The target was a SiaC family regulatory phosphoprotein domain-containing protein from Bacteroidota, possibly a single domain of the full protein. Its binding site consisted mostly of loops, with a few helix and strand residues, and mixed hydrophobic side chains with charges of both signs.

Target sequence: MENLYIKGTFKTPTLSFNFEKGELDISGRSLPEHSIEFYKEAMQWLDKYIENPKPETVVNVQLEYFNTSSSKVILDIFKKIELLHSKGNKVTVNWYYEEDDTDMQEQGETFAEIIKVPIKHIAVKEFDFVFV

The binder was a helical miniprotein of 93 residues, with this starting sequence: SRAILRRAKEVVDELEEVAEERKRTGRLDSARLRRLIAQLREVLSDPRLTHDRVRKALRRLFFKAEDVLEHGKPGMSSSVEKAKALIEEALRQ

The predicted pose of the binder on its target:
């Protein structure tokens, strides 16, 4: 299975899904004009990954901001990860947030209440994304 | 510099007025919000805005204001309050 890599922009995240490592990274900012279309390839990749997953899957979410339409897609991604977990695969979601961003921290806690997947909440001082 | 901080405060104060009017009337002044988003973008692009904490708070407010305009999200009051506090702190230094 090939890796997925989509380079981020000022308003769209970098998506880096590594099959061999079982590492799924979402980073940057998510304010796409059409969230379903932006994430379509990632969702298709995940549907295929679920059919033959690695024994351990780690999801890293490092978002400075995500808009309302992105939040629905992020939840759908987490529901696919929850399916892996329910089948006995080891899964971890690492939810990163800047320490002074209480809104992002609370959104991570809300996701943790909704999905049955181990979520680690990791405070950082500052994201250091480079965008053009 | 102090000029761009004062300009930023003017924009943030107007965003607060939009948010307060929405709470009072239940209606969003979308045309005014759109103009204020453009003004905030100009402030964020200004090289004179050198205070990183102010810039970050204004960027978060900008994203929140766009989300409100596009999706009708409930509010931006916490982002407004944080930006105001940081700008005022920077102006006192």
């Amino acid at each position: 299975m090939e890796n997925l890599y989509i380079k981020g922009t000022f308003k769209t995240p970098t998506l880096s899904f590594n099959f061999e490592k079982g590492e799924l990274d979402i980073s940057g900012r998510s304010l796409p004009e059409h969230s379903i279309e932006f994430y379509k390839e990632a969702m298709q990749w995940l549907d295929k990954y679920i059919e033959n997953p690695k024994p351990e899957t780690v999801v890293n979410v490092q978002l400075e901001y995500f808009n309302t339409s992105s939040s629905k897609v992020i939840l759908d991604i987490f529901k696919k990860i929850e399916l892996l977990h329910s089948k006995g695969n080891k899964v971890t979601v690492n939810w990163y947030y800047e320490e002074d961003d209480t809104d992002m921290q609370e959104q991570g806690e809300t996701f943790a209440e909704i999905i049955k997947v181990p979520i680690k909440h990791i405070a950082v001082k500052e994201f250091d994304f480079v965008f053009v | 510099s102090r000029a761009i901080l004062r300009r930023a405060k003017e924009v943030v104060d107007e965003l607060e007025e939009v948010a307060e009017e929405r709470k009072r009337t239940g209606r969003l002044d979308s045309a005014r919000l759109r103009r204020l988003i453009a003004q905030l973008r100009e402030v964020l692009s200004d090289p004179r805005l050198t205070h990183d904490r102010v810039r970050k708070a204004l960027r978060r407010l900008f994203f929140k204001a766009e989300d409100v305009l596009e999706h009708g999200k409930p509010g931006m009051s916490s982002s407004v309050e944080k930006a105001k506090a940081l700008i005022e702190e920077a102006l006192r230094q």

All structures and effects on binding described here were a prediction model's estimates, plausible perhaps, but never measured. Each mutant was made from the best design so far, called the template, and compared with it.

At the start, helix 3 of the binder supplied most of the interface. Its F63 lay against target F10, R29, L31 and Y65, its D67 hydrogen-bonded to target Y65 and T68, and its R60 formed salt bridges with target E98, D100 and D101.

F63M+H71F+S78G was predicted to be harmful. In helix 3, M63 kept the target's R29, L31 and Y65 but exchanged F10 for E64, while F71 lay against target T68 and S69 instead of N67 and T68. In helix 4, G78 gave up a faint contact with target D103. A flexible methionine may have replaced the aromatic ring poorly, although the three effects could not be separated. The starting design remained the template.

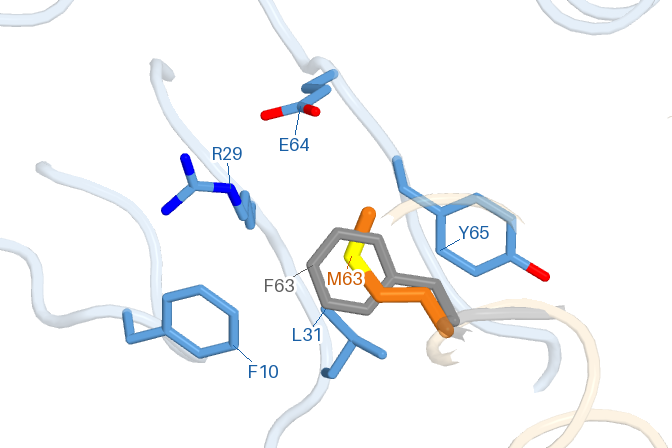
F63M, with the old side chain in gray, the new one in orange, and target F10, R29, L31, E64 and Y65 in blue. The close-ups each come from a single predicted structure, whose polar contacts are dashed; the text follows the consensus of the predictions, so the two can differ.

With F63S+K73Q, predicted affinity decreased sharply, and the model could not place the binder with confidence. Binder K73, in a loop, had only grazed target Y65 and T68, whereas F63 had been well packed. The likelier cause was therefore the small, polar serine, which offered little surface to a largely hydrophobic patch.

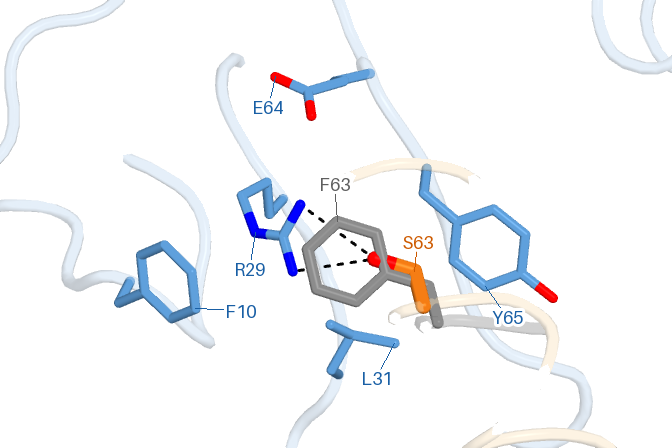
F63S, shown with target F10, R29, L31, E64 and Y65.

E66I made the modelled interaction stronger and was carried forward. This helix 3 position traded a salt bridge with target K11 for packing against target L31, and the binder shifted. Binder R41 and L44 now met target F10 and F131, respectively, and binder R55 paired with target E126. The links from binder K64 to target D103 and from binder D67 to target T68 were lost. Nonpolar packing and the new seating apparently outweighed those polar contacts.

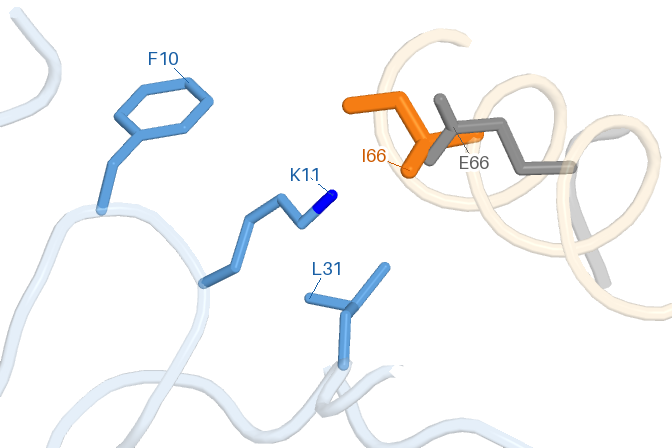
E66I beside target F10, K11 and L31.

K56R+H71N+S78R increased predicted affinity and became the template. In helix 3, R56 kept the lysine's salt bridge to target D100 and added one to E126, while losing a hydrogen bond to the backbone of target K125. In helix 4, R78 reached target D103, as did the unchanged K82. Binder position 71 stayed marginal. Long, positive side chains seemed well suited to this acidic surface, but neither arginine was introduced alone.

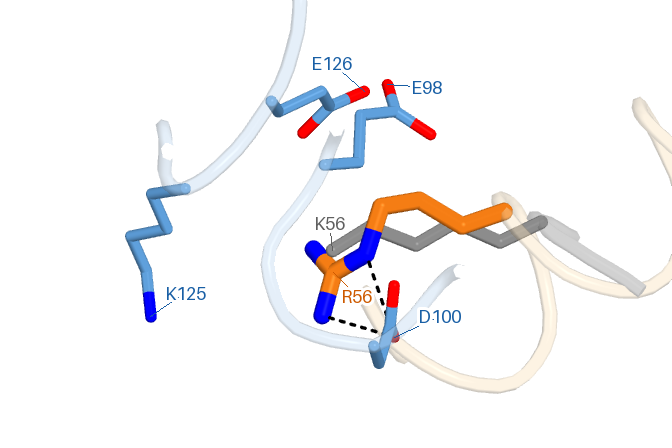
K56R among target E98, D100, K125 and E126.

F63R was predicted to destabilize the complex severely. The binder's phenylalanine had nestled against target F10, R29, Y65 and F131; the arginine found no lasting partner, and the binder adopted a different pose. A positive charge was presumably unwelcome among aromatic rings and beside another arginine.

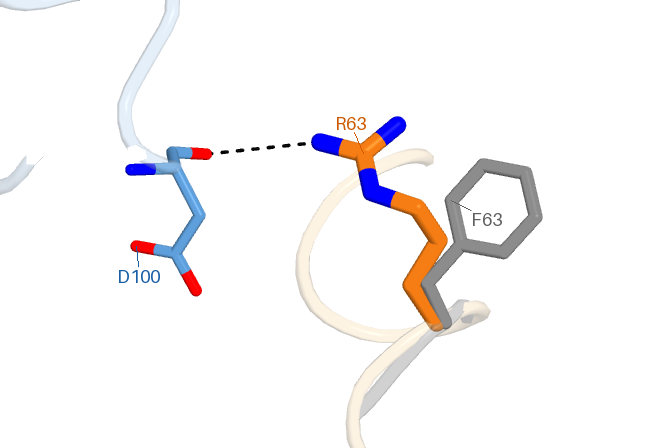
F63R and target D100, with the old binder laid onto the new pose.

K9R+L40A+L69Y was predicted to be harmless but brought no gain, and was not kept. These positions, in binder helices 1, 2 and 3, made no persistent contact with the target before or after mutation, which was consistent with their tolerance of new side chains.

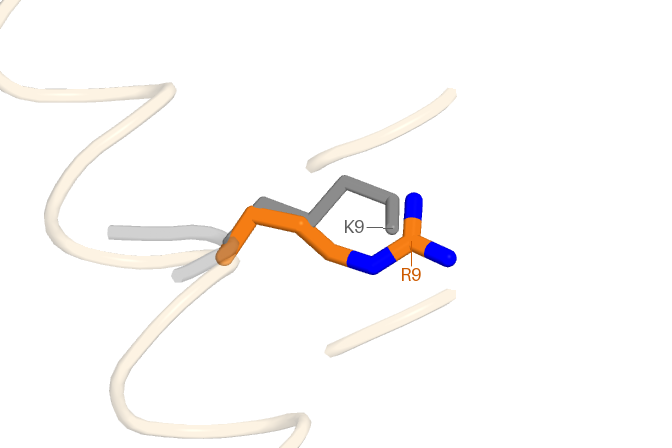
K9R, with no target residue close enough to be drawn.

R59Y left the binder far less likely to bind, by the model. The arginine, in helix 3, had formed a salt bridge with target E64, hydrogen-bonded to the backbone of F129 and leaned on F131, despite the nearby positive charge of target R29. Tyrosine hydrogen-bonded to that R29 and touched E64, but neither it nor binder F63 packed against target F131. Relieving the repulsion evidently did not make up for what was lost.

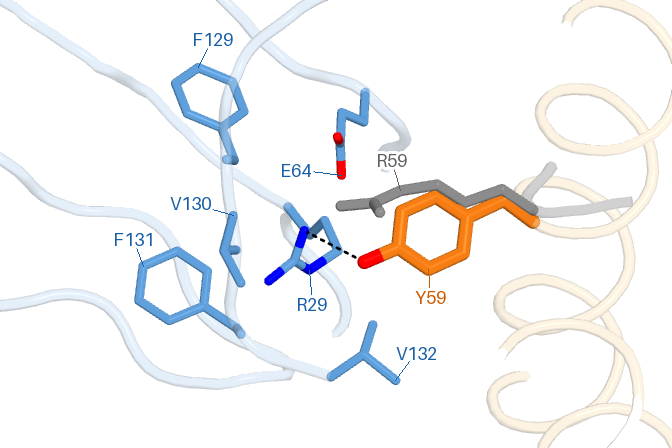
R59Y with target R29, E64, F129, V130, F131 and V132.

For S45R+R59T+L86A, the modelled interaction became much weaker. The short T59 scarcely reached target E64, R45 in helix 2 lost the serine's slight contact with target F131, and position 86 in helix 4 remained out of contact. As the binder shifted, its L44 and F62 left target F131 and its R55 left target E126. Loosening the hold on the target's C-terminal tail may have caused the decline.

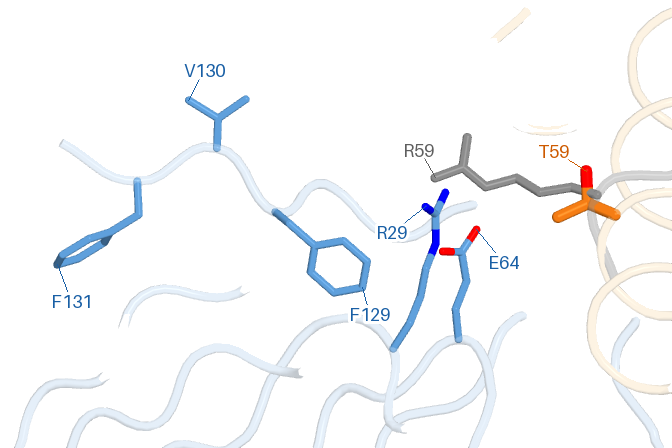
R59T with target R29, E64, F129, V130 and F131.

R41Y left predicted affinity about the same, so the template stood. In helix 2, the arginine's hydrogen bond to the backbone of target V132 gave way to ring packing against target F131 and V132. The two ways of engaging the end of the target chain appeared to be of similar value.

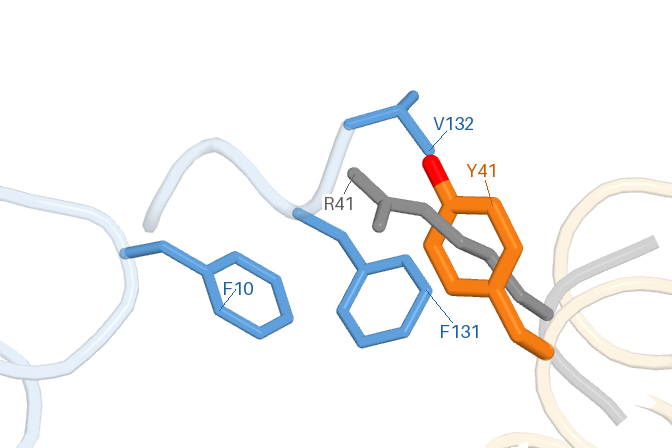
R41Y near target F10, F131 and V132.

I66S decreased predicted affinity. In this template the isoleucine rested against target F10, whereas serine only brushed target L31. New contacts from binder F63 to target E64 and from binder D67 to target N67 did not compensate. Isoleucine had now outperformed both glutamate and serine, suggesting that the position benefited from nonpolar bulk.

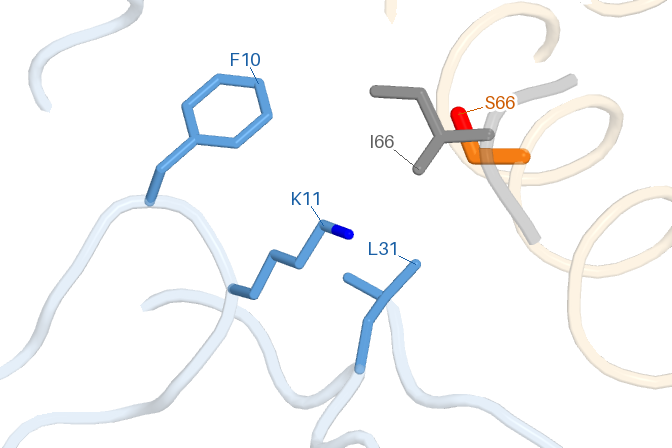
I66S beside target F10, K11 and L31.

R41V+R60H+D67W was predicted to be very harmful, and no reliable pose emerged. The mutations removed the side chains that had linked binder position 41 to the backbone of target V132, position 60 to target E98, D100 and D101, and position 67 to target Y65. A shorter, mostly neutral histidine would be a poor partner for the acidic cluster, and tryptophan might have crowded the interface, but the blame could not be assigned.

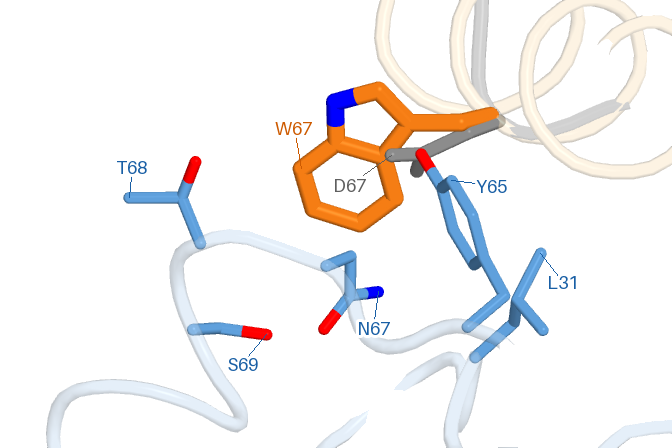
D67W laid onto the earlier design's pose, with target L31, Y65, N67, T68 and S69.

A large drop in predicted affinity followed R56M+K82E. Binder M56 lay against target D100 and D101 but could not reproduce the arginine's salt bridges to D100 and E126. In helix 4, E82 lost the lysine's pairing with target D103, and the pose shifted. Removing one positive charge and reversing another probably spoiled the match with this acidic face.

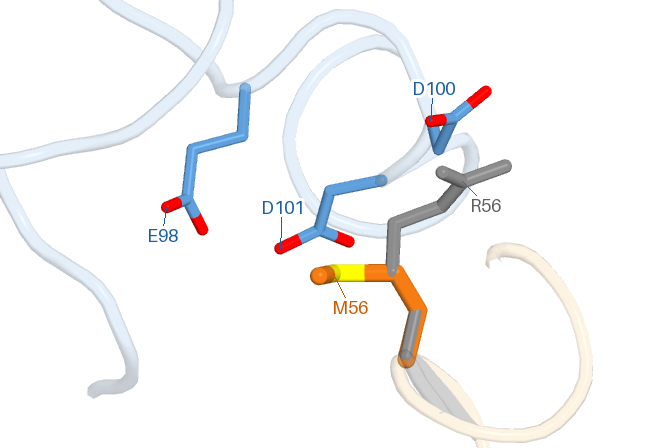
R56M with target E98, D100 and D101, the old binder laid onto the new pose.

R41I was predicted to be neutral and was not adopted. Isoleucine lost the hydrogen bond to the backbone of target V132 and found no regular partner, while binder D67 gained contacts with target N67 and binder R78 packed against target D103. Together with the tyrosine mutant, this suggested that little depended on the side chain at position 41.

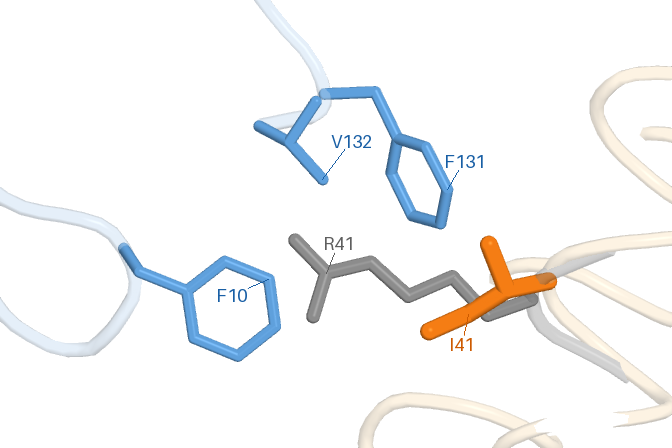
R41I near target F10, F131 and V132.

By the model, R55Y+R56D+R78H was much less likely to bind, and its placement on the target was uncertain. All three binder arginines had formed salt bridges: R55 with target E126, R56 with target D100 and E126, and R78 with target D103. Besides forfeiting these attractions, the mutant put an aspartate where the target's carboxylates would probably repel it.

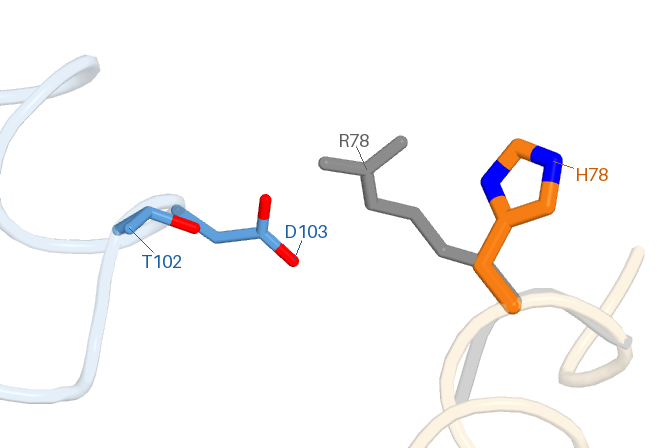
R78H laid onto the earlier design's pose, with target T102 and D103.

R56Y greatly weakened the modelled interaction. The tyrosine lay against target E98, D100 and D101 and hydrogen-bonded to the backbone of K125, but the arginine's salt bridges were gone. Binder R60 also lost its bridge to target E98, and binder D52 came close to the like charge of target D100. This single mutation supported the view that packing could not substitute for positive charge at position 56.

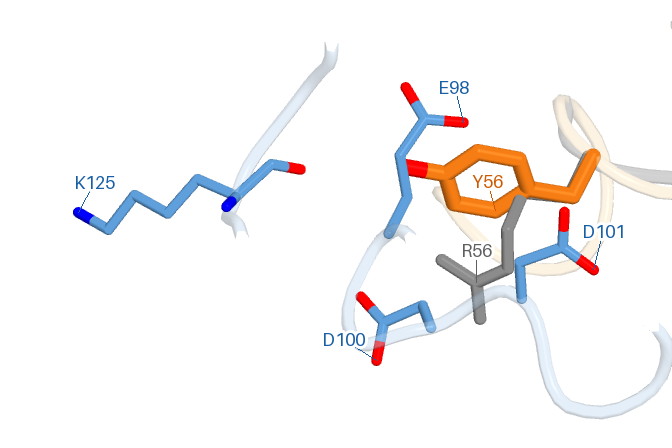
R56Y with target E98, D100, D101 and K125, the old binder laid onto the new pose.

R59I+G75D was predicted to stabilize the complex, and this mutant became the template. Binder I59 kept the packing against target F131 and ended the repulsion with target R29, at the cost of the polar links to E64 and F129. Binder R56 moved its salt bridges to target E64 and E98, and binder R53 took over target D100 from R56 and R60. D75, in a binder loop, made no lasting contact. Isoleucine was thus the likelier contributor, though it was not tested alone; unlike tyrosine and threonine, it preserved the contact with F131.

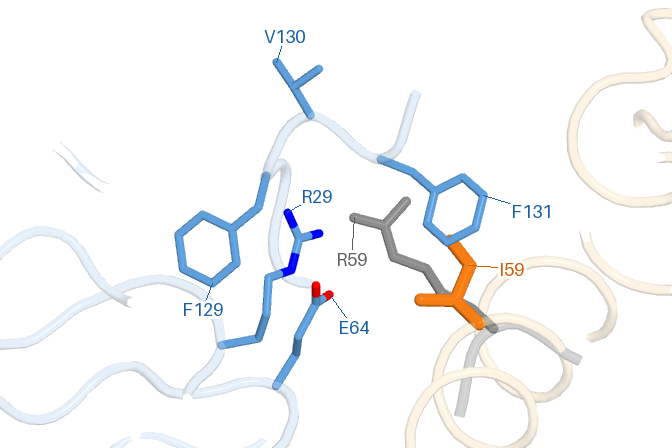
R59I with target R29, E64, F129, V130 and F131.

With I59F+K82S, predicted affinity fell steeply. Binder F59 still touched target F131, but binder F63 no longer did, a loss also seen with R59Y. An aromatic ring at 59 may have interfered with its neighbor's packing. Meanwhile, S82 lost the lysine's hydrogen bond to target T102 and salt bridge to D103, and only skimmed target D100, so either mutation could have been responsible.

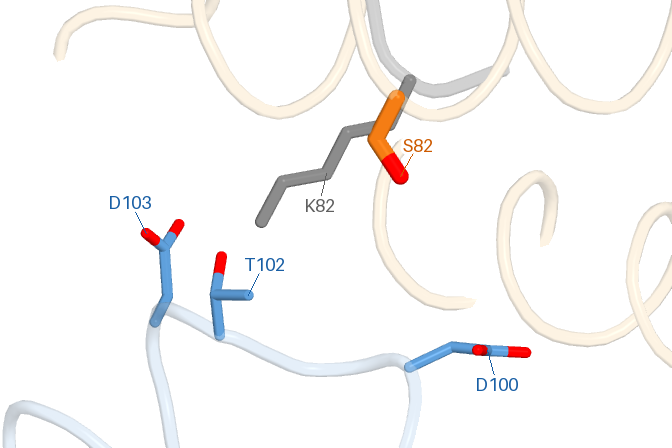
K82S near target D100, T102 and D103.

R78M made little difference to the modelled interaction, and the template was retained. The helix 4 arginine had formed salt bridges with target D103 and E106, whereas methionine had no consistent contact. The contacts did not explain why this loss was tolerated, although salt bridges exposed to water often contribute little.

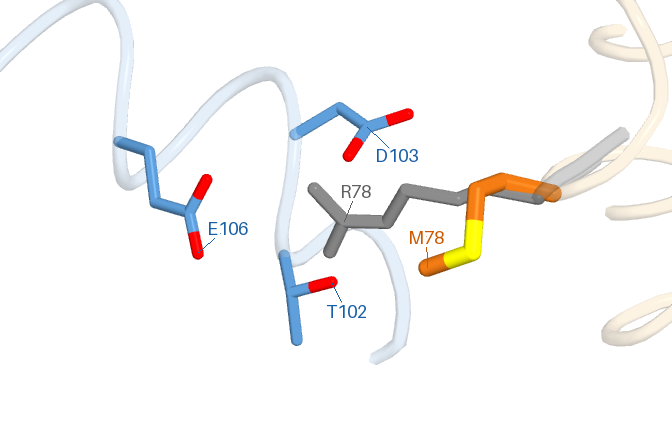
R78M near target T102, D103 and E106.

D52Y+I59K+E70M, all in helix 3, was predicted to be strongly destabilizing. Y52 removed a repulsion with target E126 and lay against target K125. K59 kept target F131 and paired with target E64, which binder R56 relinquished. M70 exchanged a salt bridge with target K11 for packing against K11, L31 and E33. Competition for E64 or the lost bridge to K11 may have mattered, but the contacts gave no clear account of so large a decline.

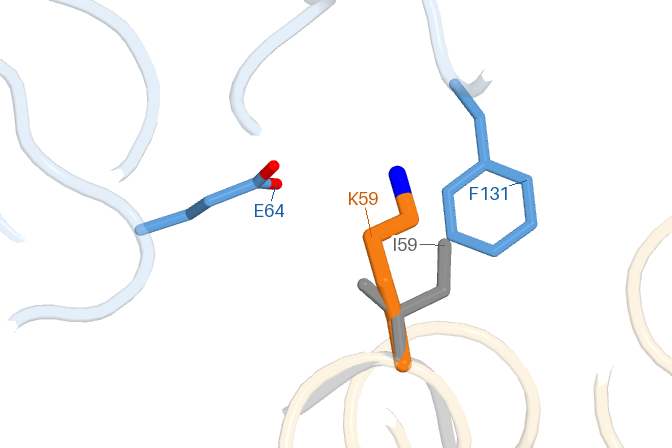
I59K with target E64 and F131.

The best design overall carried K56R+R59I+E66I+N71's substitution for histidine+G75D+S78R, that is, the mutations of E66I, K56R+H71N+S78R and R59I+G75D together. By the model, it was far more likely to bind than the starting design, and its interface was predicted with confidence.

Final sequence: SRAILRRAKEVVDELEEVAEERKRTGRLDSARLRRLIAQLREVLSDPRLTHDRVRRALIRLFFKAIDVLENGKPDMSRSVEKAKALIEEALRQ

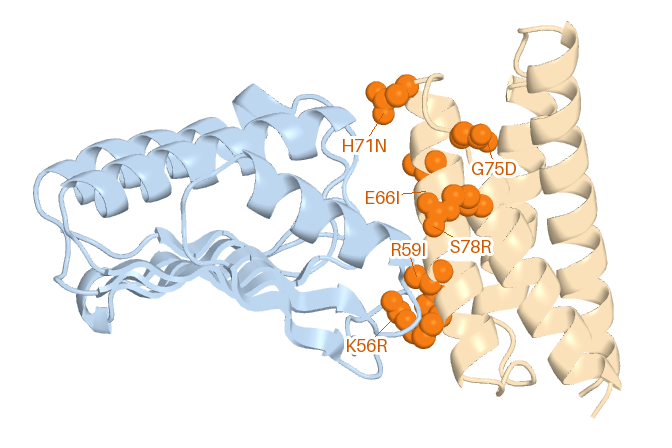
The final complex, with the target in pale blue, the binder in pale orange, and side chains that differ from the start as orange spheres.

For this target, the predictions favored a hydrophobic center on binder helix 3. Phenylalanine at 63 met target F10, R29, L31, Y65 and F131, and every mutant that replaced it fared worse. Isoleucine suited position 66, against target L31, and apparently position 59, against target F131, with binder L44 and F62 completing the packing. Around this center, the predictions favored positive side chains facing the target's acidic residues, most clearly arginine at 56. Binder R60 and K82, and the hydrogen bond from binder D67 to target Y65, also appeared useful, although these residues were changed only in combinations. Binder positions 41 and 78 were more forgiving. The changes to avoid, by the model, were polar or charged residues at 63 and 66, aromatic rings at 59, and the loss or reversal of positive charge at 56.